The target was a GCN5-related N-acetyltransferase from Sebaldella.

Target sequence: MEIRELLPSEKERINDIAEYEELIFGDGGIGRWTIMPFVRYGKVYVLLENEEIVSVAEIMRTFDTKDAYIYGFFTKEKFSRKGYGSVLLNFIINEMEKSGIEAVTLTVDPENEKAVNLYLKHGFEKAELLTEEYGENEDRLYMRLELA

Starting binder sequence: GKITEEELEDLREFLEDAADSLDLVIEEDDGEFIFRAESEEEDAQQAHTDFRIMLEDYIDDEEDEDEEDDDEDRERIRFEMTLDDNEITLRIEN

Folding the sequences together gives this model.
Amino acid sequence: MEIRELLPSEKERINDIAEYEELIFGDGGIGRWTIMPFVRYGKVYVLLENEEIVSVAEIMRTFDTKDAYIYGFFTKEKFSRKGYGSVLLNFIINEMEKSGIEAVTLTVDPENEKAVNLYLKHGFEKAELLTEEYGENEDRLYMRLELA
Amino acid sequence: GKITEEELEDLREFLEDAADSLDLVIEEDDGEFIFRAESEEEDAQQAHTDFRIMLEDYIDDEEDEDEEDDDEDRERIRFEMTLDDNEITLRIEN
């Protein structure tokens, strides 16, 4: 098992992630034109098992505060329920703290109980319900983890 | 409730898979599981952290399934995990 930051030179792996997200999440997934800016100007972390992508996180940060925002976070279905997502999330939290980030933030579907419970277990708190963040009937739960 | 023989076998499979992912050598002795890092002590500290996370998630998932299965006699699997140098010791409590 390996966890590391994705590099811009890893174009095949970058394309594979974008294709997977479009297939699984449709419009909600990160696309080919969007993922590379995250790789170059944000951070994309991958968890690998035998060189196969298991879990992915795409992260950006604010300009005017020291907040990191997790744009996307997933574990591939064939690797689900083995703790890989939790291991990657813990790694990210530690990396953000080392970088001087003061809070890790995200939004999640409030009805996605498994994801909400995962974030609560890692110390995130429910901070705000964002009504219709992405349009009609697309409320998002804003969650926030303050770093020491 | 006591862990069933089937649940113990499922747990062993999980522990073997987790050890493999973390580059740990697993052995079982006197009702304990012992995991050794093949490399540096620094890897053992990280492996201990990751292993605890994976095991706690495994146990939480089993607990949720038991609630849906209406098995009122099922209790949460309890464990003790310690790290000493490059060796992780895991004891499952019945």
């Amino acid at each position: 098992m390996e966890i590391r930051e994705l590099l811009p030179s890893e174009k095949e792996r970058i394309n594979d992630i974008a294709e997977y997200e479009e297939l699984i999440f449709g419009d909600g997934g990160i696309g080919r034109w969007t993922i590379m800016p995250f790789v170059r100007y944000g951070k994309v972390y991958v968890l690998l098992e035998n060189e196969e992508i298991v879990s992915v996180a795409e992260i950006m940060r604010t300009f005017d505060t020291k907040d990191a925002y997790i744009y996307g976070f997933f574990t591939k279905e064939k690797f689900s329920r083995k703790g890989y997502g939790s291991v990657l999330l813990n790694f990210i939290i530690n990396e953000m703290e080392k970088s001087g980030i003061e809070a890790v933030t995200l939004t999640v579907d409030p009805e996605n109980e498994k994801a909400v419970n995962l974030y609560l277990k890692h110390g995130f708190e429910k901070a705000e319900l964002l009504t219709e963040e992405y349009g009609e009937n697309e409320d998002r739960l804003y969650m926030r983890l303050e770093l020491a | 409730g006591k862990i069933t023989e089937e649940e113990l076998e499922d747990l062993r499979e999980f522990l073997e898979d987790a050890a493999d992912s973390l580059d740990l050598v697993i052995e079982e002795d006197d009702g304990e599981f012992i995991f050794r890092a093949e490399s540096e002590e620094e890897d053992a500290q990280q492996a201990h952290t990751d292993f605890r996370i994976m095991l706690e998630d495994y146990i939480d998932d089993e607990e949720d399934e038991d609630e849906e299965d209406d098995d009122e006699d099922r209790e949460r699997i309890r464990f003790e995990m310690t790290l000493d140098d490059n060796e992780i010791t895991l004891r499952i409590e019945n």

All structures and binding effects described here were predicted by computation, and none was measured experimentally.

What S21K/M54D/E65D did, in the prediction, was reduce binding greatly relative to the starting design, the first baseline. The variant could not be placed reliably on the target. In the baseline, Ser21 of the binder's first helix had hydrogen-bonded to target Glu49 and Tyr84 and, backbone to backbone, to Met1. On its second helix, Met54 had rested against target Gly83 and Val87, and Glu65 had formed a salt bridge with Arg81. Crowding by lysine or a charge against valine may have been responsible.

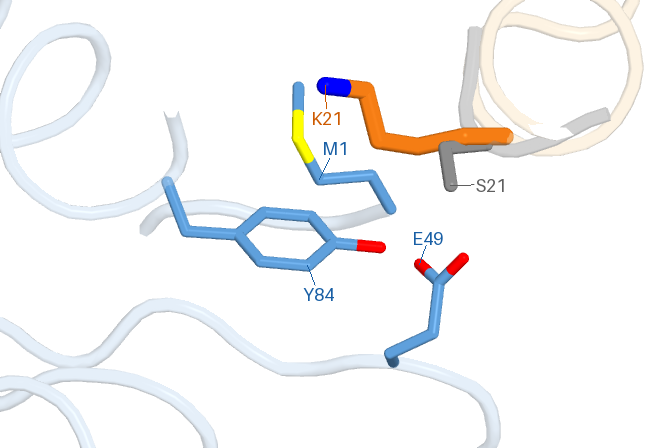
S21K laid onto the baseline pose near target Met1, Glu49 and Tyr84, with the old side chain gray, the new one orange and target residues blue. Each close-up shows one of several predicted models, with close polar atoms joined by dashes; the description keeps to bonds found in a majority of the models.

Following F14L/S21A/D50Y/D60N, the binder was predicted to bind far more weakly, with no dependable pose. Binder Phe14 had only grazed target Lys82, but alanine removed the hydroxyl of Ser21, tyrosine added bulk where Asp50 had met target Val87, and asparagine neutralized Asp60, the partner of target Lys121. Their effects could not be separated.

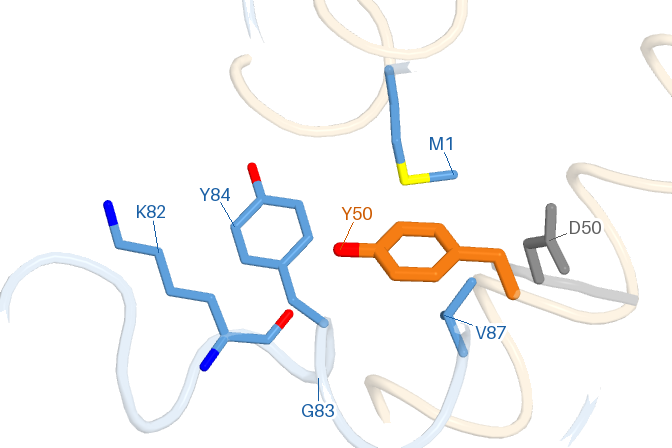
D50Y laid onto the baseline pose, with target Met1, Lys82, Gly83, Tyr84 and Val87.

Relative to the baseline, S21K/D50W/I53S/D60I greatly weakened the modelled association, again leaving the pose uncertain. Besides replacing the binder's Ser21 and the charge at position 60, it exchanged Ile53, which had lain against Ser86, Val87 and Asn90 on a target helix, for a small polar residue. Tryptophan may also have been too large beside Val87.

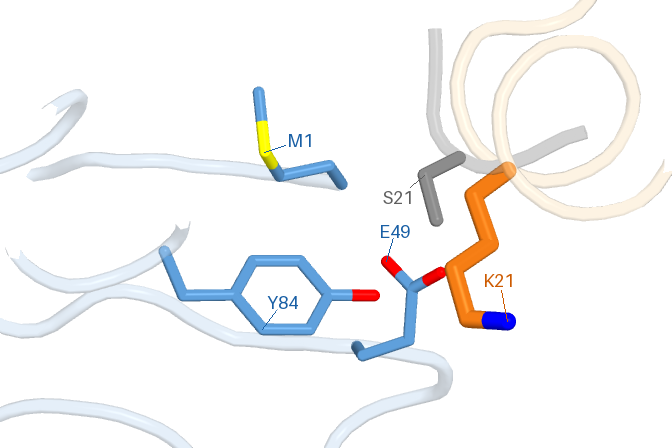
S21K laid onto the baseline pose, with target Met1, Glu49 and Tyr84.

With F14M/I53A/D60M/E65I in place, the binder was expected to bind much worse, and no convincing complex emerged. Ser21 was retained, so it was evidently not sufficient. Alanine offered less packing surface than Ile53, and neither methionine nor isoleucine could replace the binder's salt bridges to target Lys121 and Arg81.

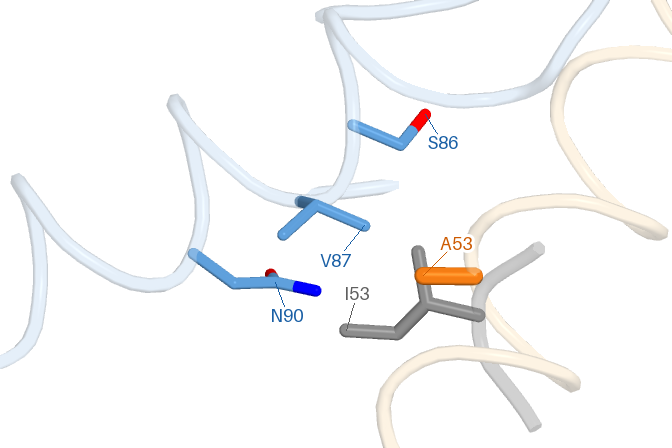
I53A, with target Ser86, Val87 and Asn90.

For F14Y/I53L/E65A, predicted binding held about steady, and the baseline was kept. Binder Tyr14 now leaned on target Lys82 and hydrogen-bonded to its backbone. Leu53 retained contact with target Ser86 and Asn90 but not Val87, while Ala65 gave up the salt bridge to Arg81. Gains and losses may have cancelled, or each may have been small.

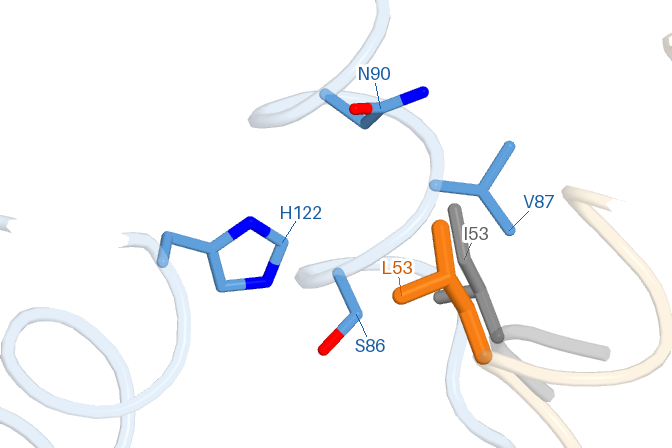
I53L, with target Ser86, Val87, Asn90 and His122.

The effect of D50L/D61W was to reduce predicted binding. Binder Leu50 only brushed target Met1 and Val87, whereas aspartate had packed against Val87. Trp61 lay against target Arg81 and Lys114, where aspartate had scarcely reached Arg81, and binder Phe14 and Asp57 gained packing on target Lys82 and Ser86, respectively. The added contact did not pay, perhaps because acidic groups suited this basic surface better.

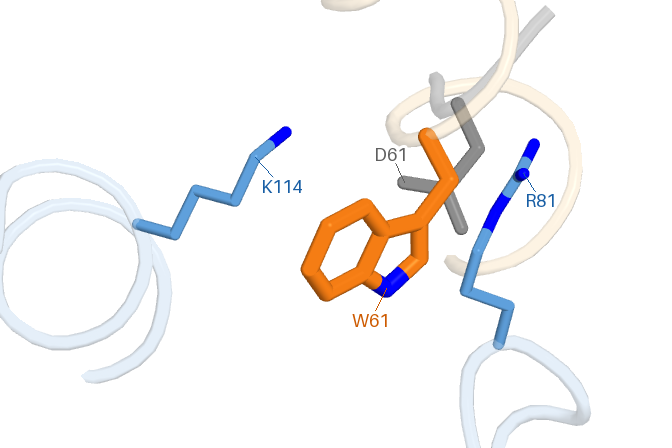
D61W, with target Arg81 and Lys114.

Following D10G/D23G/D50N, the binder was predicted to bind more strongly, and this variant became the baseline. Binder positions 10, in the first helix, and 23, in a loop, had no persistent target contact before or after. Asn50 packed against target Val87 as aspartate had. A neutral amide may have been easier to bury beside valine, but the contacts did not explain the gain or assign it to one substitution.

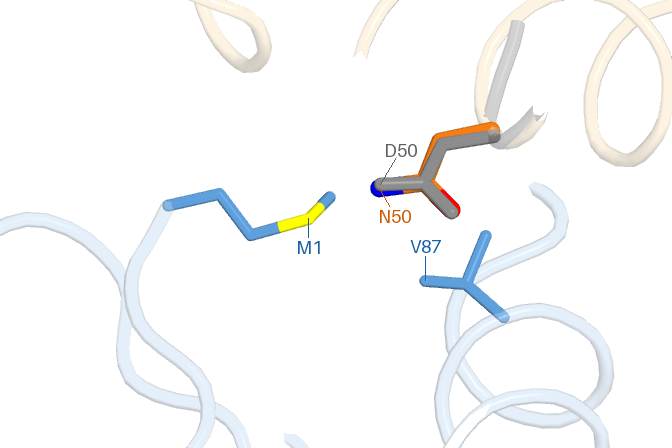
D50N, with target Met1 and Val87.

Relative to the new baseline, D57Y/D61Y weakened the computed association. Binder Asp57 had packed against target Gly83, hydrogen-bonded to Ser86 and formed a salt bridge with Lys121. Tyrosine exchanged those polar bonds for packing along the target's Arg81–Gly83 loop. Tyr61 rested on Arg81, as Asp61 by then did, but binder Met54 lost target Gly83 and Glu65 lost its salt bridge. Aromatic packing appeared a poor substitute for charge pairing.

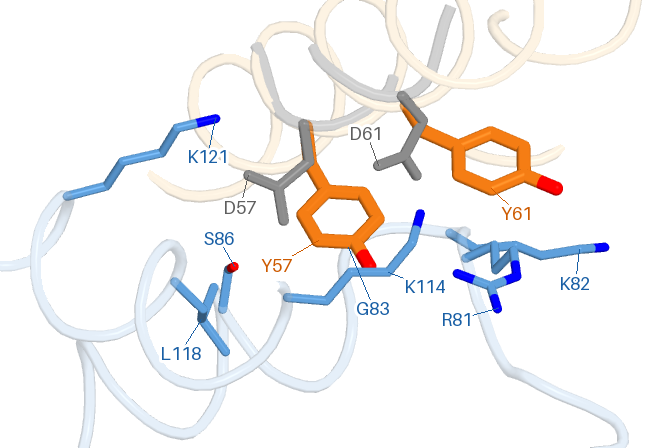
D57Y/D61Y, with target Arg81, Lys82, Gly83, Ser86, Lys114, Leu118 and Lys121.

With F14W/I53V/D61Q in place, the binder was expected to bind far worse. Yet binder Val53 kept the target partners of isoleucine, Gln61 still lay against Arg81, and Trp14 lost only a glancing contact with Lys82. Valine's lower helix propensity or the lost charge at position 61 may have mattered, but the contacts did not account for so large a decline.

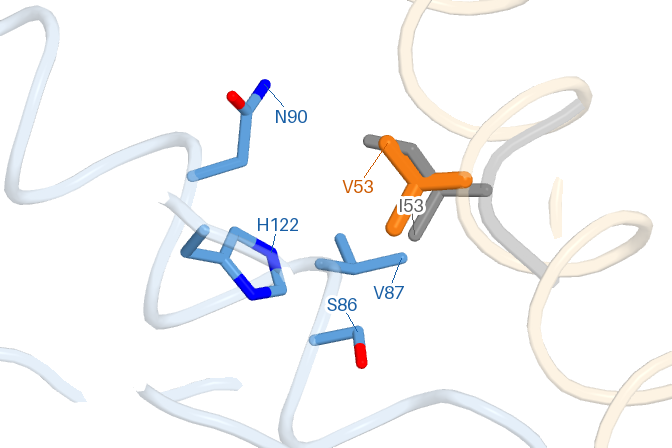
I53V, with target Ser86, Val87, Asn90 and His122.

For G1S/E38A/E42T/F79Y, predicted binding improved, and all four substitutions were carried forward. Binder positions 1, 38 and 42 lay in loops and position 79 in the third strand, and none held a lasting target contact before or after. Any benefit was presumably indirect, through the binder's fold or its reduced negative charge.

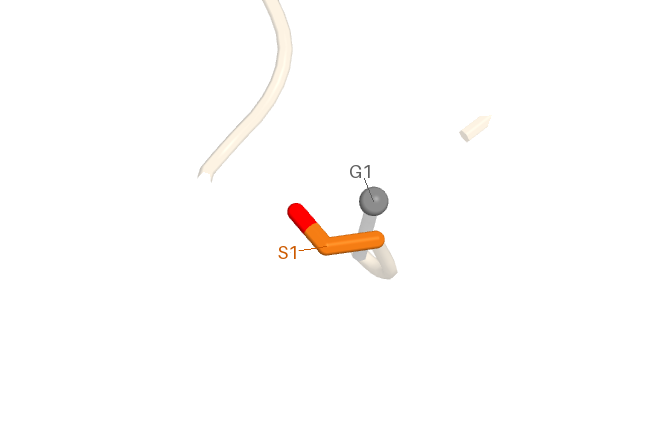
G1S, with no target residue close enough to be drawn.

What D17E/M54E/D61A did was sharply reduce predicted binding, leaving no trustworthy pose. Binder Asp17 had made no stable target contact, but Asp61 formed a salt bridge with target Arg81 in this baseline, which alanine could not do. Glu54, like Asp54 earlier, put a carboxylate where methionine had covered target Gly83 and Val87, probably a costly place to bury charge.

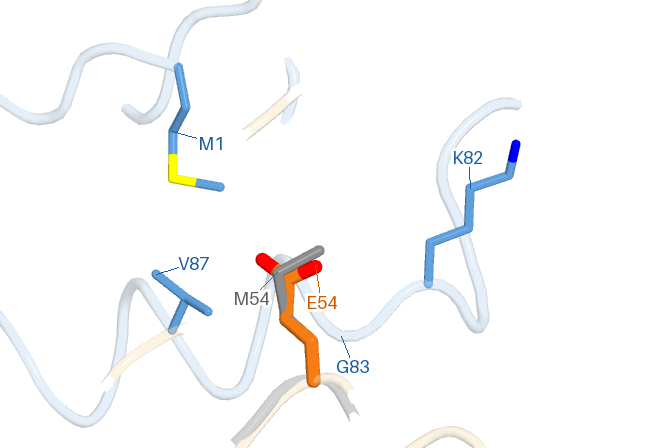
M54E laid onto the baseline pose, with target Met1, Lys82, Gly83 and Val87.

Following N50L/D57G/D60N, the binder was predicted to bind much more weakly, and its pose shifted. Binder Leu50 again only skimmed target Val87, Gly57 made just faint contact with Gly83 and Ser86, and Met54 left Gly83. Asn60 still hydrogen-bonded to and packed against target Lys121, but that lysine had lost its salt bridges, a likely cause of the decline.

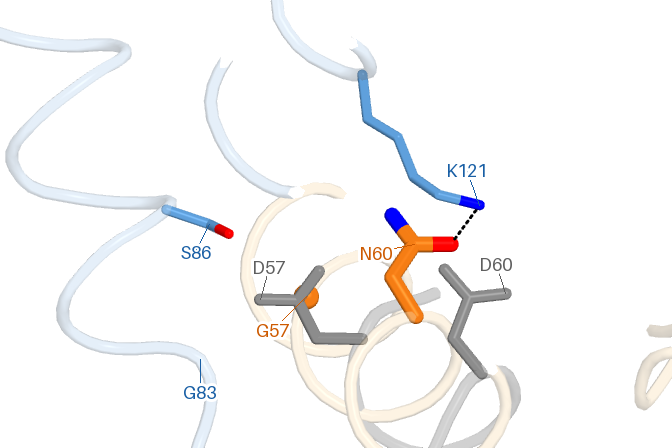
D57G/D60N, with target Gly83, Ser86 and Lys121.

Relative to the baseline, D17N/D60K greatly weakened the modelled association. Binder position 17 had no consistent target contact in either form, whereas Lys60 lost the salt bridge to target Lys121 and brought like charges near each other. The charge reversal was therefore the likelier cause, although it was not tested alone.

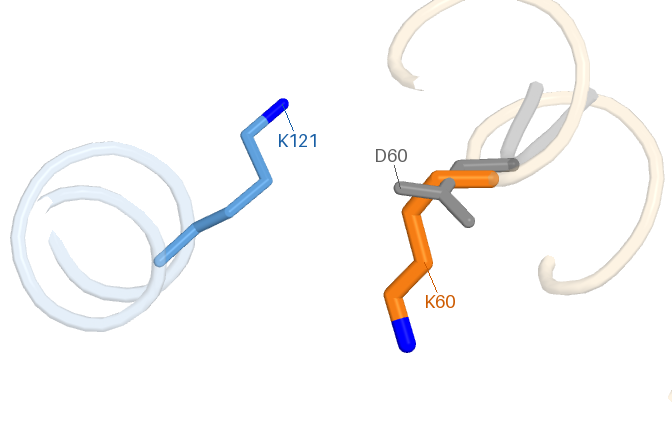
D60K, with target Lys121.

With I53H/M54F/D61E in place, the binder was expected to bind much worse, and its placement became unreliable. Glutamate preserved the binder's charge near target Arg81, but rigid rings replaced Ile53 and Met54, which had fitted around target Val87. That surface may have required aliphatic shapes, although the longer acid could also have contributed.

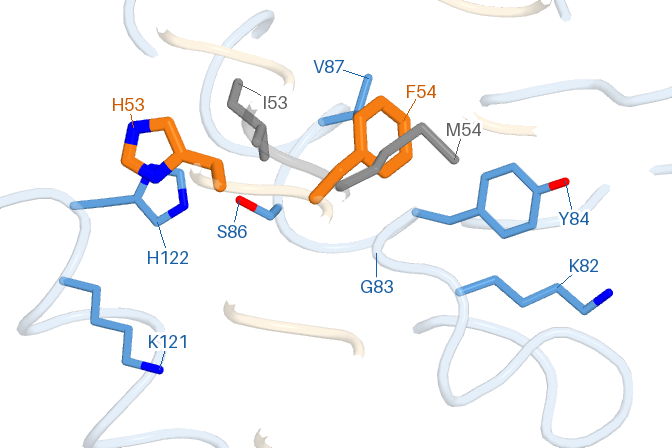
I53H/M54F, with target Lys82, Gly83, Tyr84, Ser86, Val87, Lys121 and His122.

For L22F/N50H/D57G, predicted binding deteriorated greatly, with no credible pose. Binder Leu22 had packed against target Met1 and Asn50 against Val87, and both received bulkier rings. Gly57 again removed the side chain that bonded to target Ser86 and Lys121, and may have loosened the binder's second helix.

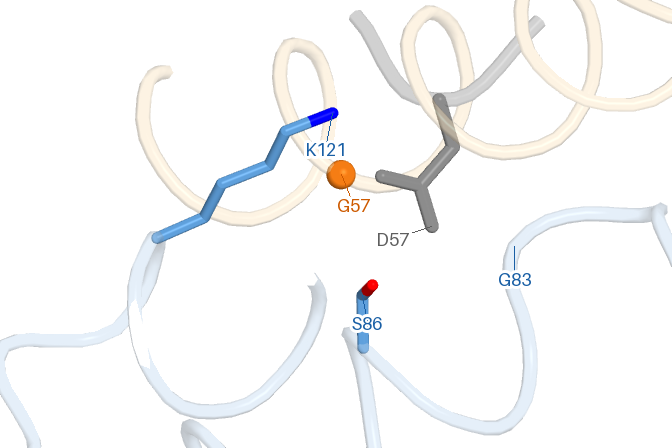
D57G laid onto the baseline pose, with target Gly83, Ser86 and Lys121.

The effect of E65D/D66A was to boost predicted binding, and both substitutions were kept. The binder's shorter Asp65 preserved the salt bridge to target Arg81, while position 66 made no sustained contact before or after. Alanine may have steadied the second helix, but the contacts left the gain unexplained. The result suggested that E65D had not driven the first variant's decline.

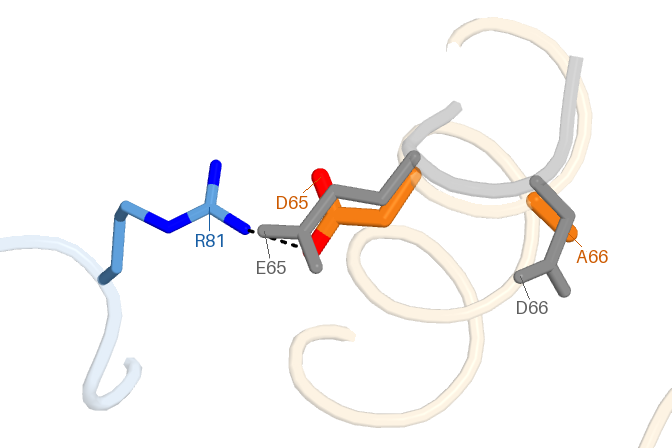
E65D/D66A, with target Arg81.

This variant was the best overall. It carried G1S/D10G/D23G/E38A/E42T/D50N/E65D/D66A/F79Y, had a confidently modelled interface and was predicted to bind far better than the starting design.

Final binder sequence: SKITEEELEGLREFLEDAADSLGLVIEEDDGEFIFRAASEETDAQQAHTNFRIMLEDYIDDEEDDAEEDDDEDRERIRYEMTLDDNEITLRIEN

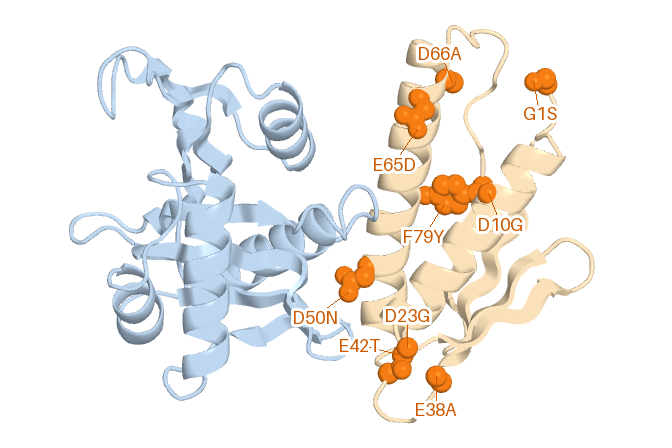
The final complex, with the target pale blue, the binder pale orange and side chains that differ from the start as orange spheres.

The predictions favored a binder whose second helix combined aliphatic packing with well-placed acids. Ile53 covered target Ser86, Val87 and Asn90, Met54 covered Met1, Gly83 and Val87, and the compact, neutral Asn50 adjoined Val87. Binder Asp57 and Asp60 paired with target Lys121, Asp57 also bonded to Ser86, and Asp61 and Asp65 met Arg81, although the acid at 65 seemed less essential. On the first helix, the small, polar Ser21 engaged target Met1, Glu49 and Tyr84, and Leu22 packed against Met1.

Because substitutions always came in groups, these preferences remained inferences. The predictions disfavored variants that replaced binder Ser21, put leucine or rings at position 50, shrank Ile53, placed acids at 54 or rings at 53 and 54, or removed the negative charge at 57, 60 or 61. Every improvement preserved the existing interface contacts while removing acidic residues that lay outside them.